# Nanobody replacements against a DUF1232 domain-containing protein

Target, a DUF1232 domain-containing protein from the Bacteroidota/Chlorobiota group: MGNYGRSEKDRQLTVDELTQGIAPEDEDEILDLVDRKLAERRRKHPIRTLLSDVGLLTRMVRDRTFSLAWSSRAVILGALLYFVLPTDATPDFLPVIGYLDDTVVLGIVIRRLSAEIDNYRLHLARR

Starting nanobody: DVQLQASGGGSVQAGGSLRLSCVASQNIFRYAIVGWYRQVPGSQRERVALIAGDITLYAGSVEGRFTISRDNAKNSIYLQMNNLKPEDSAVYYCRAFNFGSYWGQGTQVTVSS

Co-folded model of the target and the binder:
Amino acid sequence: MGNYGRSEKDRQLTVDELTQGIAPEDEDEILDLVDRKLAERRRKHPIRTLLSDVGLLTRMVRDRTFSLAWSSRAVILGALLYFVLPTDATPDFLPVIGYLDDTVVLGIVIRRLSAEIDNYRLHLARR
Amino acid sequence: DVQLQASGGGSVQAGGSLRLSCVASQNIFRYAIVGWYRQVPGSQRERVALIAGDITLYAGSVEGRFTISRDNAKNSIYLQMNNLKPEDSAVYYCRAFNFGSYWGQGTQVTVSS
């Protein structure tokens, strides 16, 4: 069990909430904010695996030569949005993910999208 | 339901300054990506300035001239606009974005040469 006792139901509720209110027109804004936050976090290196995972997901969404269904793209954008949101408080409108730290949310997303990530690695190797 | 009210627009000569304000009916700005967008009729709405936690982001055309700020105690965000140019003329909108969007009504900024 990789998620501290979390059930498949809990992981699905997390995924569902991450896609809530994500629209294609928000993509560039989310990605630009991620770039800025990664640039500011480089000097600290406080959670290097977190930053590596954020970088991977960002590259997957930005790579226009890689085919990614909207349902998968929305999950990635939701996780990236959560990464850039101020998360020092638990807002009422995020009853599931508002209690989770970024590493837990990213872990759930990476587990959910393991096939897409594997396909992306193959995509990069075939270049 | 969250209401955002934008104000502070008006007419000014090029080189002048204006300060826009946006107040929320609830304490939402500390939990959201907040910012300002502008739109000229017939064009897409464009991002002007955002705050996400400790991160700020400006459009290249306004960097160094505009400053976004937030006052969580007053449930407000602001846009200080200095050295205004005719190209800055637009309707300005405030937004709060956190897995859903809340938009303020627009406030008109007109910069004459």

The site combined charged helical residues of the target (Asp26, Glu29, Asp32, Arg36, Lys37), a hydrophobic surface including Leu18, Leu33, Leu81 and Tyr82, and loops around Gly21 and from Leu85 to Phe93. All structures and binding effects described here were computed, and none was measured in a laboratory.

Numbering is sequential along each chain, not by an antibody scheme. Every replacement was in the nanobody, and each mutant was built from and compared with the reference, the best design up to that point.

## 1. Ala32Ile

Ala32, in CDR1, grazed target Leu85 and Pro86. Replacing it with isoleucine was predicted to diminish binding. The mutant had no reliable docked position, perhaps because a branched side chain needed more room than was available.

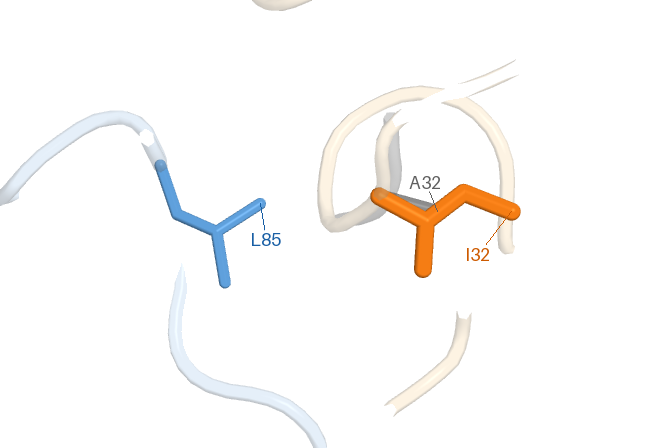
Ala32Ile beside target Leu85, with the old side chain in gray, the new one in orange and the target in blue. Only one of the repeated predictions is pictured each time, with dashes for its possible hydrogen bonds; the description keeps to bonds found in a majority of the models.

## 2. Gly53Trp, Ile55Arg, Phe99Met

In CDR2, Gly53 brushed target Pro86 and Ile55 rested against target Arg36 and Lys37. Phe99, in CDR3, lay among target Leu18, Ile22, Gly78, Leu81, Tyr82, Leu85, Leu94 and Ile97. Together, the replacements were predicted to diminish binding greatly. No dependable complex emerged. Added bulk, an arginine facing positive charges and the lost aromatic ring were all possible causes.

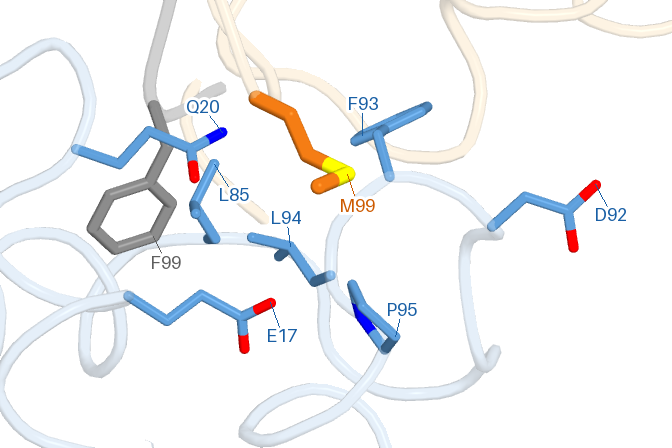
Phe99Met, overlaid on the reference pose, near target Leu85, Phe93 and Leu94.

## 3. Tyr31Leu, Phe97Arg, Phe99Ile

Tyr31 of CDR1 contacted target Ala89 and Pro91, Phe97 of CDR3 contacted target Asp26, Ile30 and Leu81, and Phe99 occupied its hydrophobic pocket. Predicted binding diminished. Leu31 met target Pro91 and Phe93, while Arg97 gained a salt bridge to target Asp26 and a hydrogen bond to the target's Gly21 backbone. Ile99 kept only target Leu94, so lost packing may have outweighed the new polar contacts.

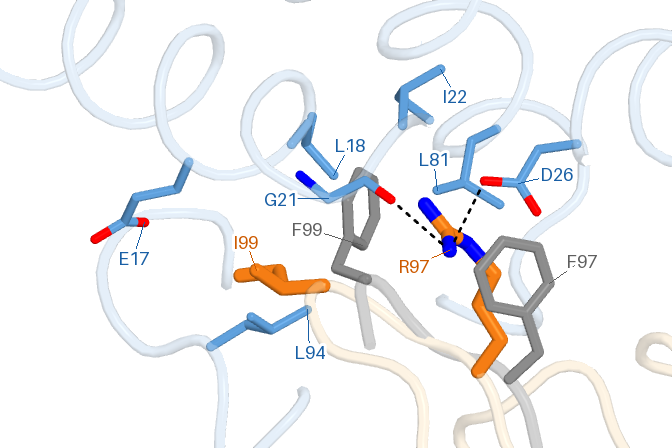
Phe99Ile and Phe97Arg with target Leu18, Gly21, Asp26, Leu81 and Leu94.

## 4. Arg30Leu, Ala32Val, Phe99Ile

Arg30, in CDR1, lightly touched target Pro86 and Ala89. Ala32 sat by target Leu85, and Phe99 filled the pocket. This combination was predicted to diminish binding, and its placement was uncertain. Branching at position 32 and a smaller residue at 99 echoed earlier mutants, but their effects could not be separated.

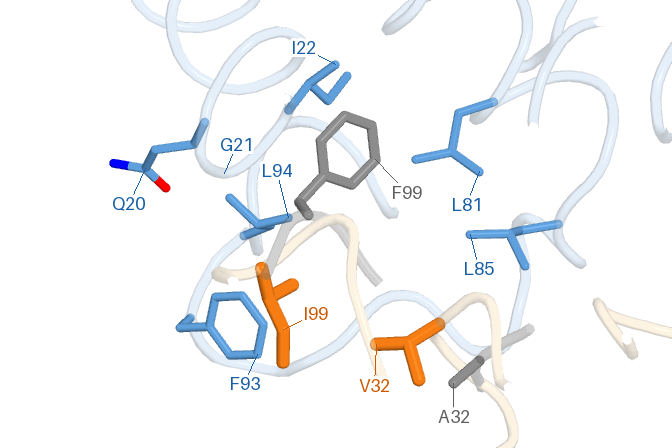
Phe99Ile and Ala32Val near target Leu81, Leu85, Phe93 and Leu94.

## 5. Arg30Gly

This mutant removed the side chain that skimmed target Pro86 and Ala89. Predicted binding was essentially unchanged, and the starting design remained the reference. Gly30 still brushed target Pro86, while nanobody Asn98 lost contact with target Phe93. The arginine apparently contributed little.

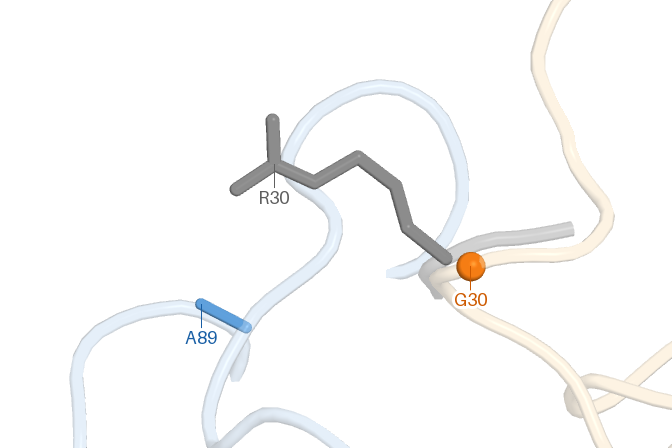
Arg30Gly beside target Ala89.

## 6. Ala52Leu, Phe97Asn, Phe99Gln

Ala52, in CDR2, lay against target Leu33, and both CDR3 phenylalanines contacted target Leu81 and its surroundings. The prediction was for sharply diminished binding. No convincing arrangement was found, plausibly because polar amides were poor substitutes for rings on a hydrophobic surface.

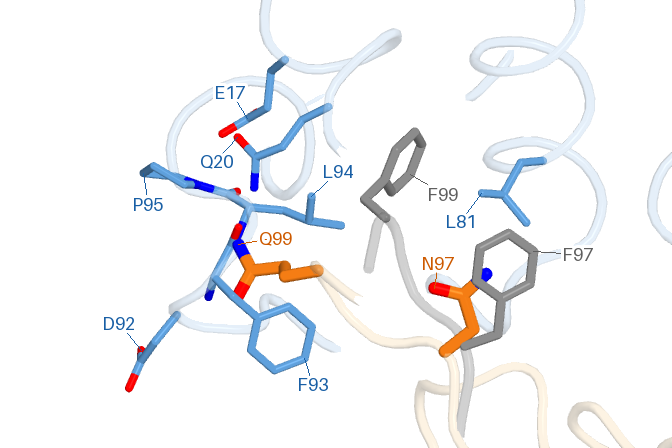
Phe99Gln and Phe97Asn, overlaid on the reference pose, near target Leu81, Phe93 and Leu94.

## 7. Gly100Arg

Gly100, in CDR3, made only glancing contact with target Gln20 and Gly21. Arginine here was predicted to boost binding, and the mutant became the reference. Arg100 lay against target Phe93, although nanobody Ile33 lost target Leu81. Arginine's long chain and flat charged tip suit aromatic rings, which may explain the gain.

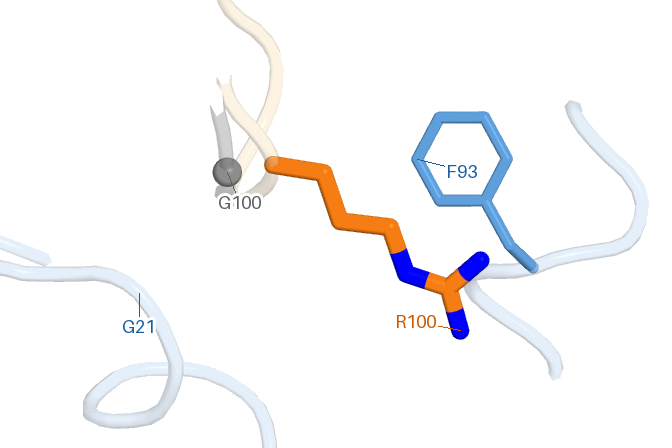
Gly100Arg with target Gly21 and Phe93.

## 8. Ile33Tyr, Arg95Leu

Ile33 of CDR1 contacted target Leu33 and Leu85, while Arg95 of CDR3 formed salt bridges with target Asp26 and Glu29. The pair was predicted to diminish binding severely, and the mutant could not be placed with confidence. Leucine could not pair with the acids, and tyrosine may have crowded the target's leucines.

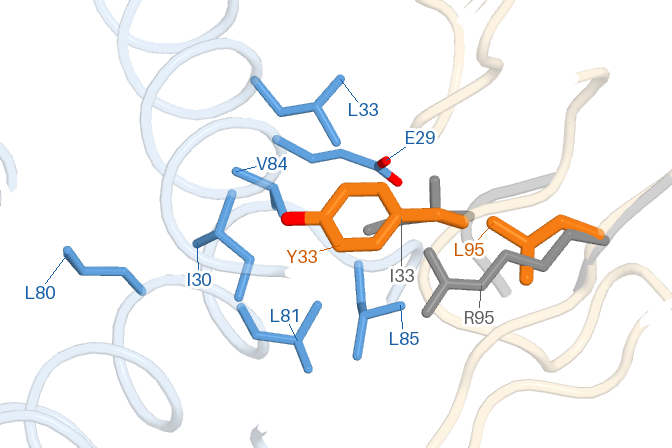
Ile33Tyr and Arg95Leu, overlaid on the reference pose, near target Glu29, Leu33, Leu81 and Leu85.

## 9. Ala32Gly, Ala52Asn, Phe99Ile

Ala32 bordered target Leu85 and Pro86, Ala52 met target Leu33, and Phe99 sat in the pocket. These replacements were predicted to diminish binding. Asn52 hydrogen-bonded to the target's Val84 backbone, and more of the nanobody touched target Phe93. However, Ile99 retained only target Leu18, Leu94 and Ile97, and nanobody Arg47, Leu50 and Ile55 each lost packing, suggesting a shifted, poorer fit.

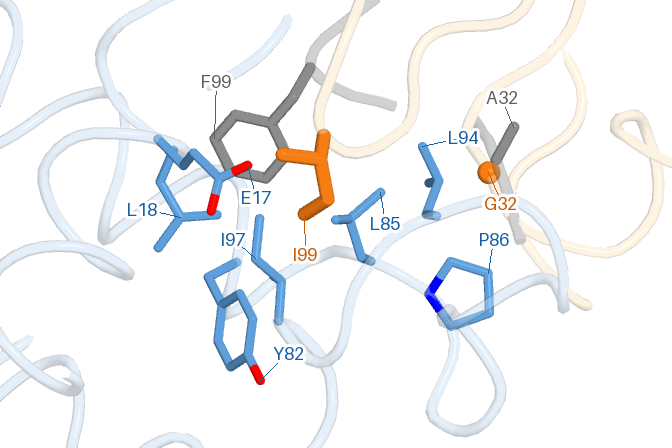
Phe99Ile and Ala32Gly with target Leu18, Leu85, Pro86, Leu94 and Ile97.

## 10. Arg30Lys, Leu50Phe, Phe99Gln

Arg30 grazed target Pro86, Leu50 of CDR2 rested on target Glu29 and Leu33, and Phe99 contacted the hydrophobic cluster. Binding was predicted to diminish steeply. With no trustworthy complex to inspect, the polar residue at 99 and the bulk at 50 seemed likelier causes than the conservative lysine.

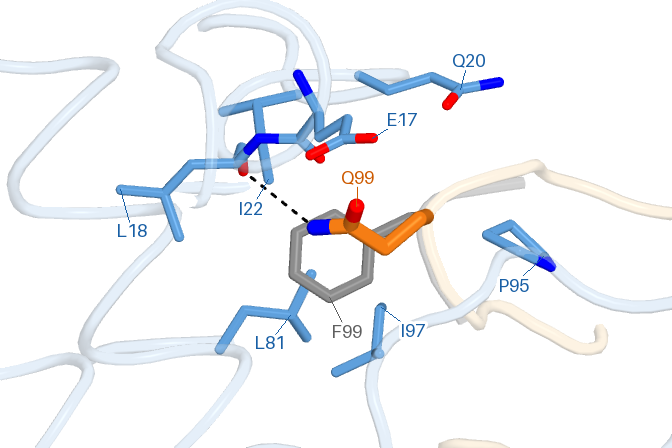
Phe99Gln near target Leu18, Ile22, Leu81 and Ile97.

## 11. Phe29Ala, Arg30Gly, Ala52Asn

Phe29, in CDR1, had no consistent target contact, Arg30 brushed target Pro86, and Ala52 touched target Leu33. The trio was predicted to boost binding and was carried forward as the reference.

Asn52 kept target Leu33, reached target Pro86, and hydrogen-bonded to target Lys37 and the Val84 backbone. Ala29 stayed clear of the target, and nanobody Ala32 now met target Leu81. The small amide's hydrogen bonds offered a plausible explanation, but it was not tested alone, and CDR1 may also have resettled.

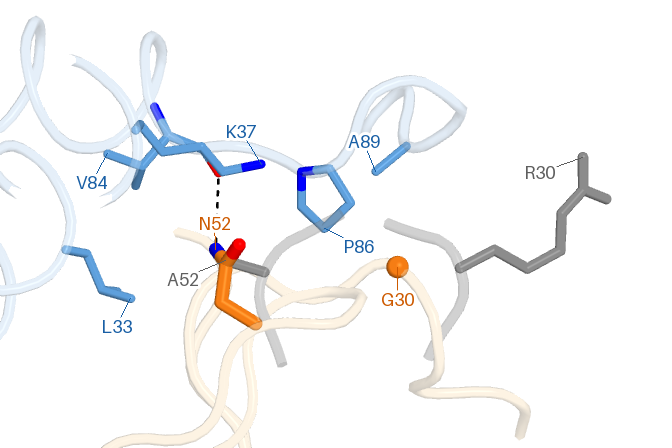
Ala52Asn and Arg30Gly with target Leu33, Lys37, Val84, Pro86 and Ala89.

## 12. Phe99Ile

Phe99 now contacted target Leu18, Gly78, Leu81, Tyr82, Leu85, Leu94 and Ile97. On its own, isoleucine was predicted to diminish binding. It gave up that packing for target Phe93 and a backbone hydrogen bond with target Gly21, while nanobody Ile33 and Leu50 lost target Leu33. Hydrophobicity alone seemed insufficient without the ring's reach and shape.

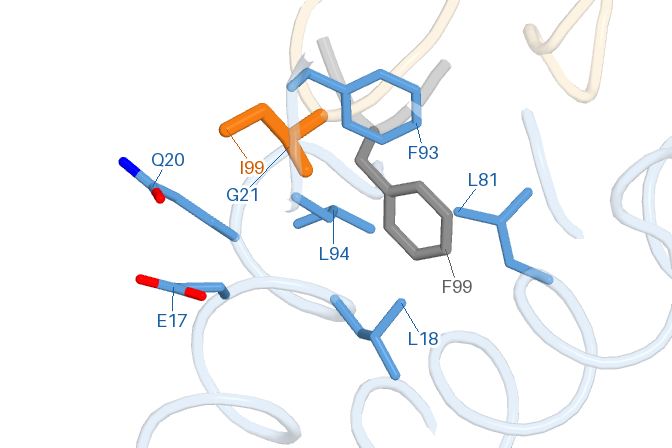
Phe99Ile with target Leu18, Gly21, Leu81, Phe93 and Leu94.

## 13. Asn52Leu, Phe97Ile, Phe99Tyr

Asn52 hydrogen-bonded to target Lys37 and Val84, Phe97 lay against target Gly21, Asp26 and Leu81, and Phe99 filled the pocket. Changing all three was predicted to diminish binding substantially. The docking was unreliable. Leucine could not make the amide's bonds, and tyrosine's hydroxyl may have suited the pocket poorly.

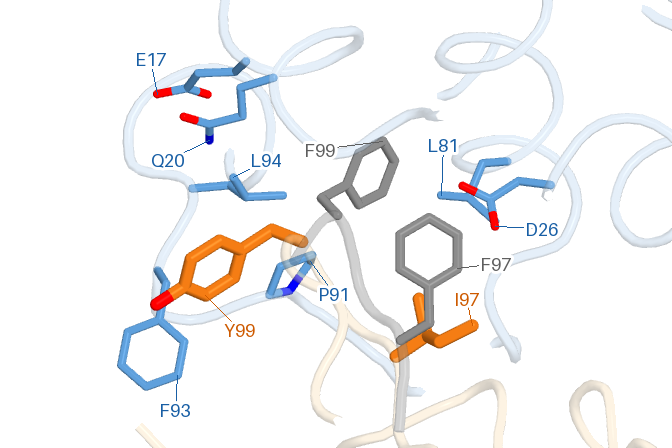
Phe99Tyr and Phe97Ile, overlaid on the reference pose, near target Asp26, Leu81, Phe93 and Leu94.

## 14. Ala32Gly

In this reference, Ala32 rested on target Leu81. Removing its methyl group was predicted to diminish binding. Gly32 only skimmed target Leu85 and Ala89, and nanobody Ile33 traded target Glu29 for Leu85. The methyl probably supplied useful packing in this setting.

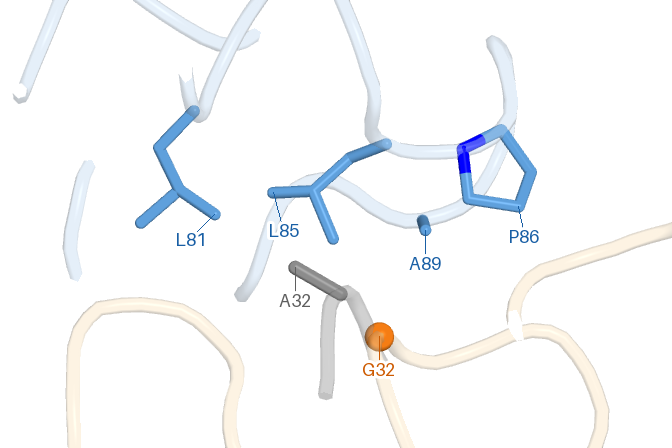
Ala32Gly with target Leu81, Leu85, Pro86 and Ala89.

## 15. Thr56Gly, Phe97Tyr

The backbone of Thr56, in CDR2, hydrogen-bonded to target Arg36, and Phe97 contacted target Gly21, Asp26 and Leu81. Diminished binding was predicted. Gly56 kept the bond, while Tyr97 still touched target Asp26 and Leu81 and added a hydrogen bond to the target's Gly21 backbone. The contacts did not explain the decline.

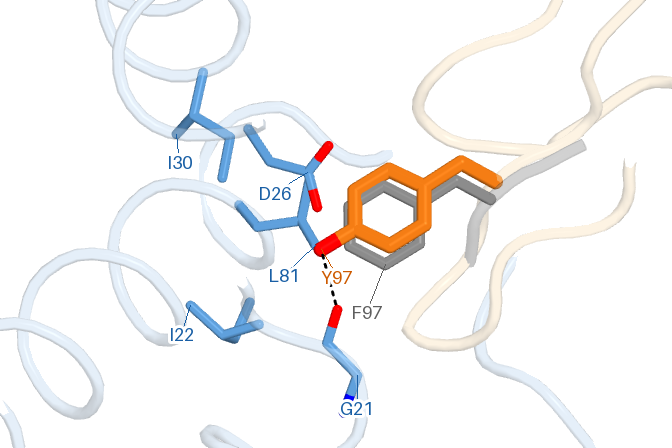
Phe97Tyr with target Gly21, Asp26 and Leu81.

## 16. Ala32Gly, Phe97Arg

Both old residues touched target Leu81, and Phe97 also lay against target Gly21 and Asp26. This pairing was predicted to boost binding, making it the new reference.

Arg97 formed a salt bridge with target Asp26 and a hydrogen bond to the target's Gly21 backbone. Gly32 touched the target only lightly, but the backbone of nanobody Gly30 gained hydrogen bonds to target Thr90. Nanobody Asp1 also came near the like-charged target Asp92.

Because Ala32Gly alone had diminished predicted binding, the gain probably came from Arg97 complementing the acidic helix, by itself or in concert with glycine. Unlike mutant 3, this one retained Phe99.

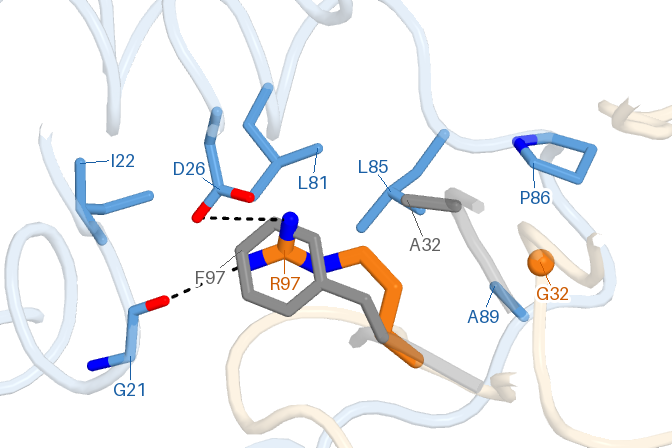
Phe97Arg and Ala32Gly with target Gly21, Asp26, Leu81 and Leu85.

## 17. Ile55Gly, Phe99Ser, Tyr102Asn

Ile55 leaned on target Arg36 and Lys37, Phe99 contacted target Leu18, Gly78, Leu81, Tyr82, Leu85 and Phe93, and Tyr102 of CDR3 grazed target Asp92. Shrinking all three was predicted to diminish binding drastically. No credible complex resulted, probably reflecting the loss of nonpolar surface in both loops.

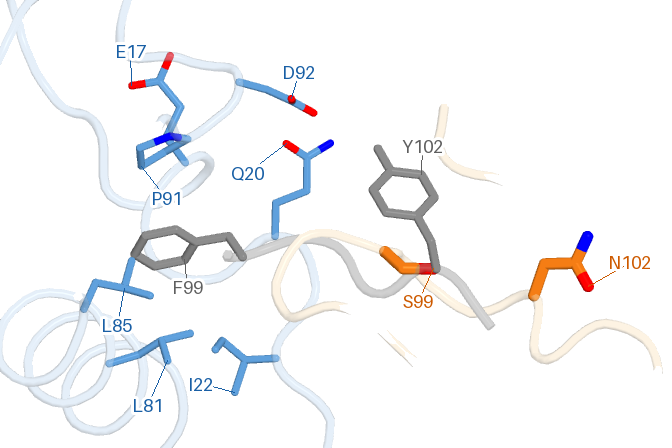
Phe99Ser and Tyr102Asn, overlaid on the reference pose, near target Leu81, Leu85 and Asp92.

## 18. Leu50Phe, Tyr102Arg

Leu50 sat against target Glu29 and Leu33, and Tyr102 just reached target Asp92. Here binding was predicted to diminish greatly. Phe50 kept the same partners, Arg102 found no lasting one, and the bonds from nanobody Gly30 to target Thr90 disappeared. The larger ring may have displaced the nanobody, although neither replacement was isolated.

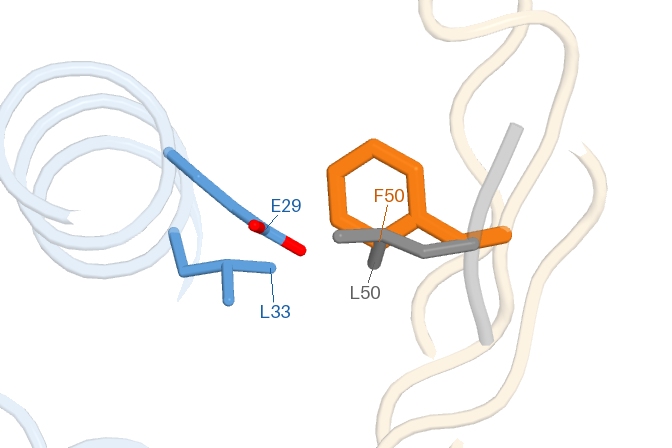
Leu50Phe against target Glu29 and Leu33.

## 19. Phe99Pro

Phe99 spanned the pocket from target Leu18 to Phe93. Proline was predicted to diminish binding sharply. It touched target Leu81, Leu85, Pro91 and Phe93 but missed Leu18, Gly78 and Tyr82. Nanobody Asn98 gained a backbone bond to target Asp92, while Gly30 lost its bonds to target Thr90. The short, rigid ring likely underfilled the pocket and altered the loop.

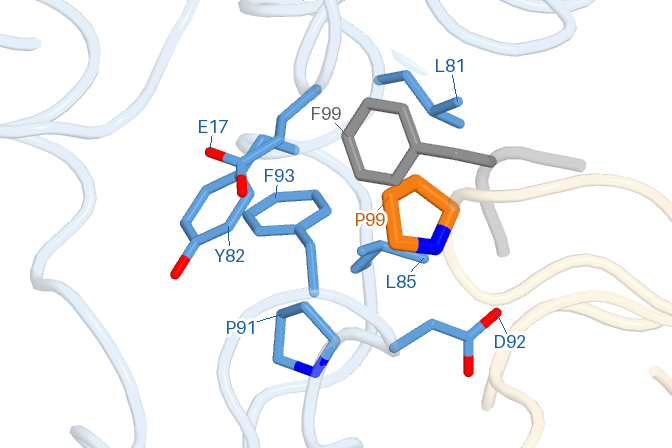
Phe99Pro with target Leu81, Tyr82, Leu85, Pro91 and Phe93.

## The resulting design

Mutant 16 was the best overall, with a confidently modelled interface and far better predicted binding than the start. It carried Phe29Ala, Arg30Gly, Ala32Gly, Ala52Asn, Phe97Arg and Gly100Arg.

Final nanobody: DVQLQASGGGSVQAGGSLRLSCVASQNIAGYGIVGWYRQVPGSQRERVALINGDITLYAGSVEGRFTISRDNAKNSIYLQMNNLKPEDSAVYYCRARNFRSYWGQGTQVTVSS

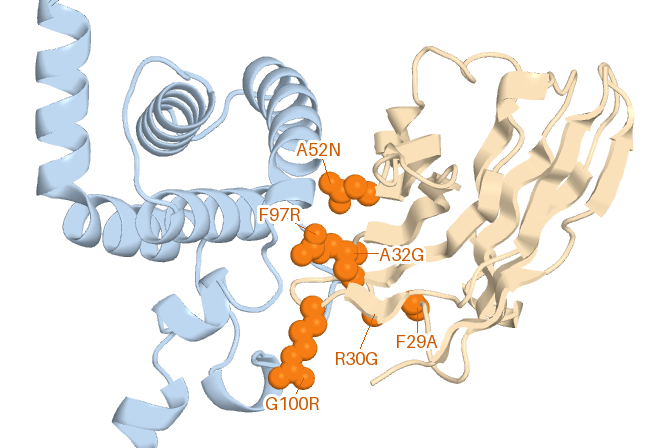
The final complex, with the target in pale blue, the nanobody in pale orange and the replaced side chains as orange spheres.

## What the target wants from a binder

The predictions favored phenylalanine at nanobody position 99, in the pocket around target Leu18, Leu81, Tyr82 and Leu85. Every mutant that replaced it fared worse, with isoleucine and proline each doing so alone.

They also favored positive charge facing the acidic helix, where nanobody Arg95 and Arg97 paired with target Asp26, Arg95 with Glu29, and framework Arg47 with Asp32. Aliphatic nanobody residues Ile33, Leu50, Ile55 and Leu57 covered target Leu33 and its neighbors, and framework Tyr37 hydrogen-bonded to target Glu29.

Around this core, the favored design had asparagine at nanobody position 52, bonding to the target's Val84 backbone, and small residues at 30 and 32 beside the target loop. Glycine at 32 was favored only alongside Arg97. Arginine at 100 boosted predicted binding when introduced, although its contact with target Phe93 was not evident in the final model.

The predictions argued against losing Phe99 or placing a branched side chain at nanobody position 32. More tentatively, since these changes came only in combinations, they disfavored aromatic bulk at 33, 50 or 53, leucine at 52, and replacing Ile55 or Arg95.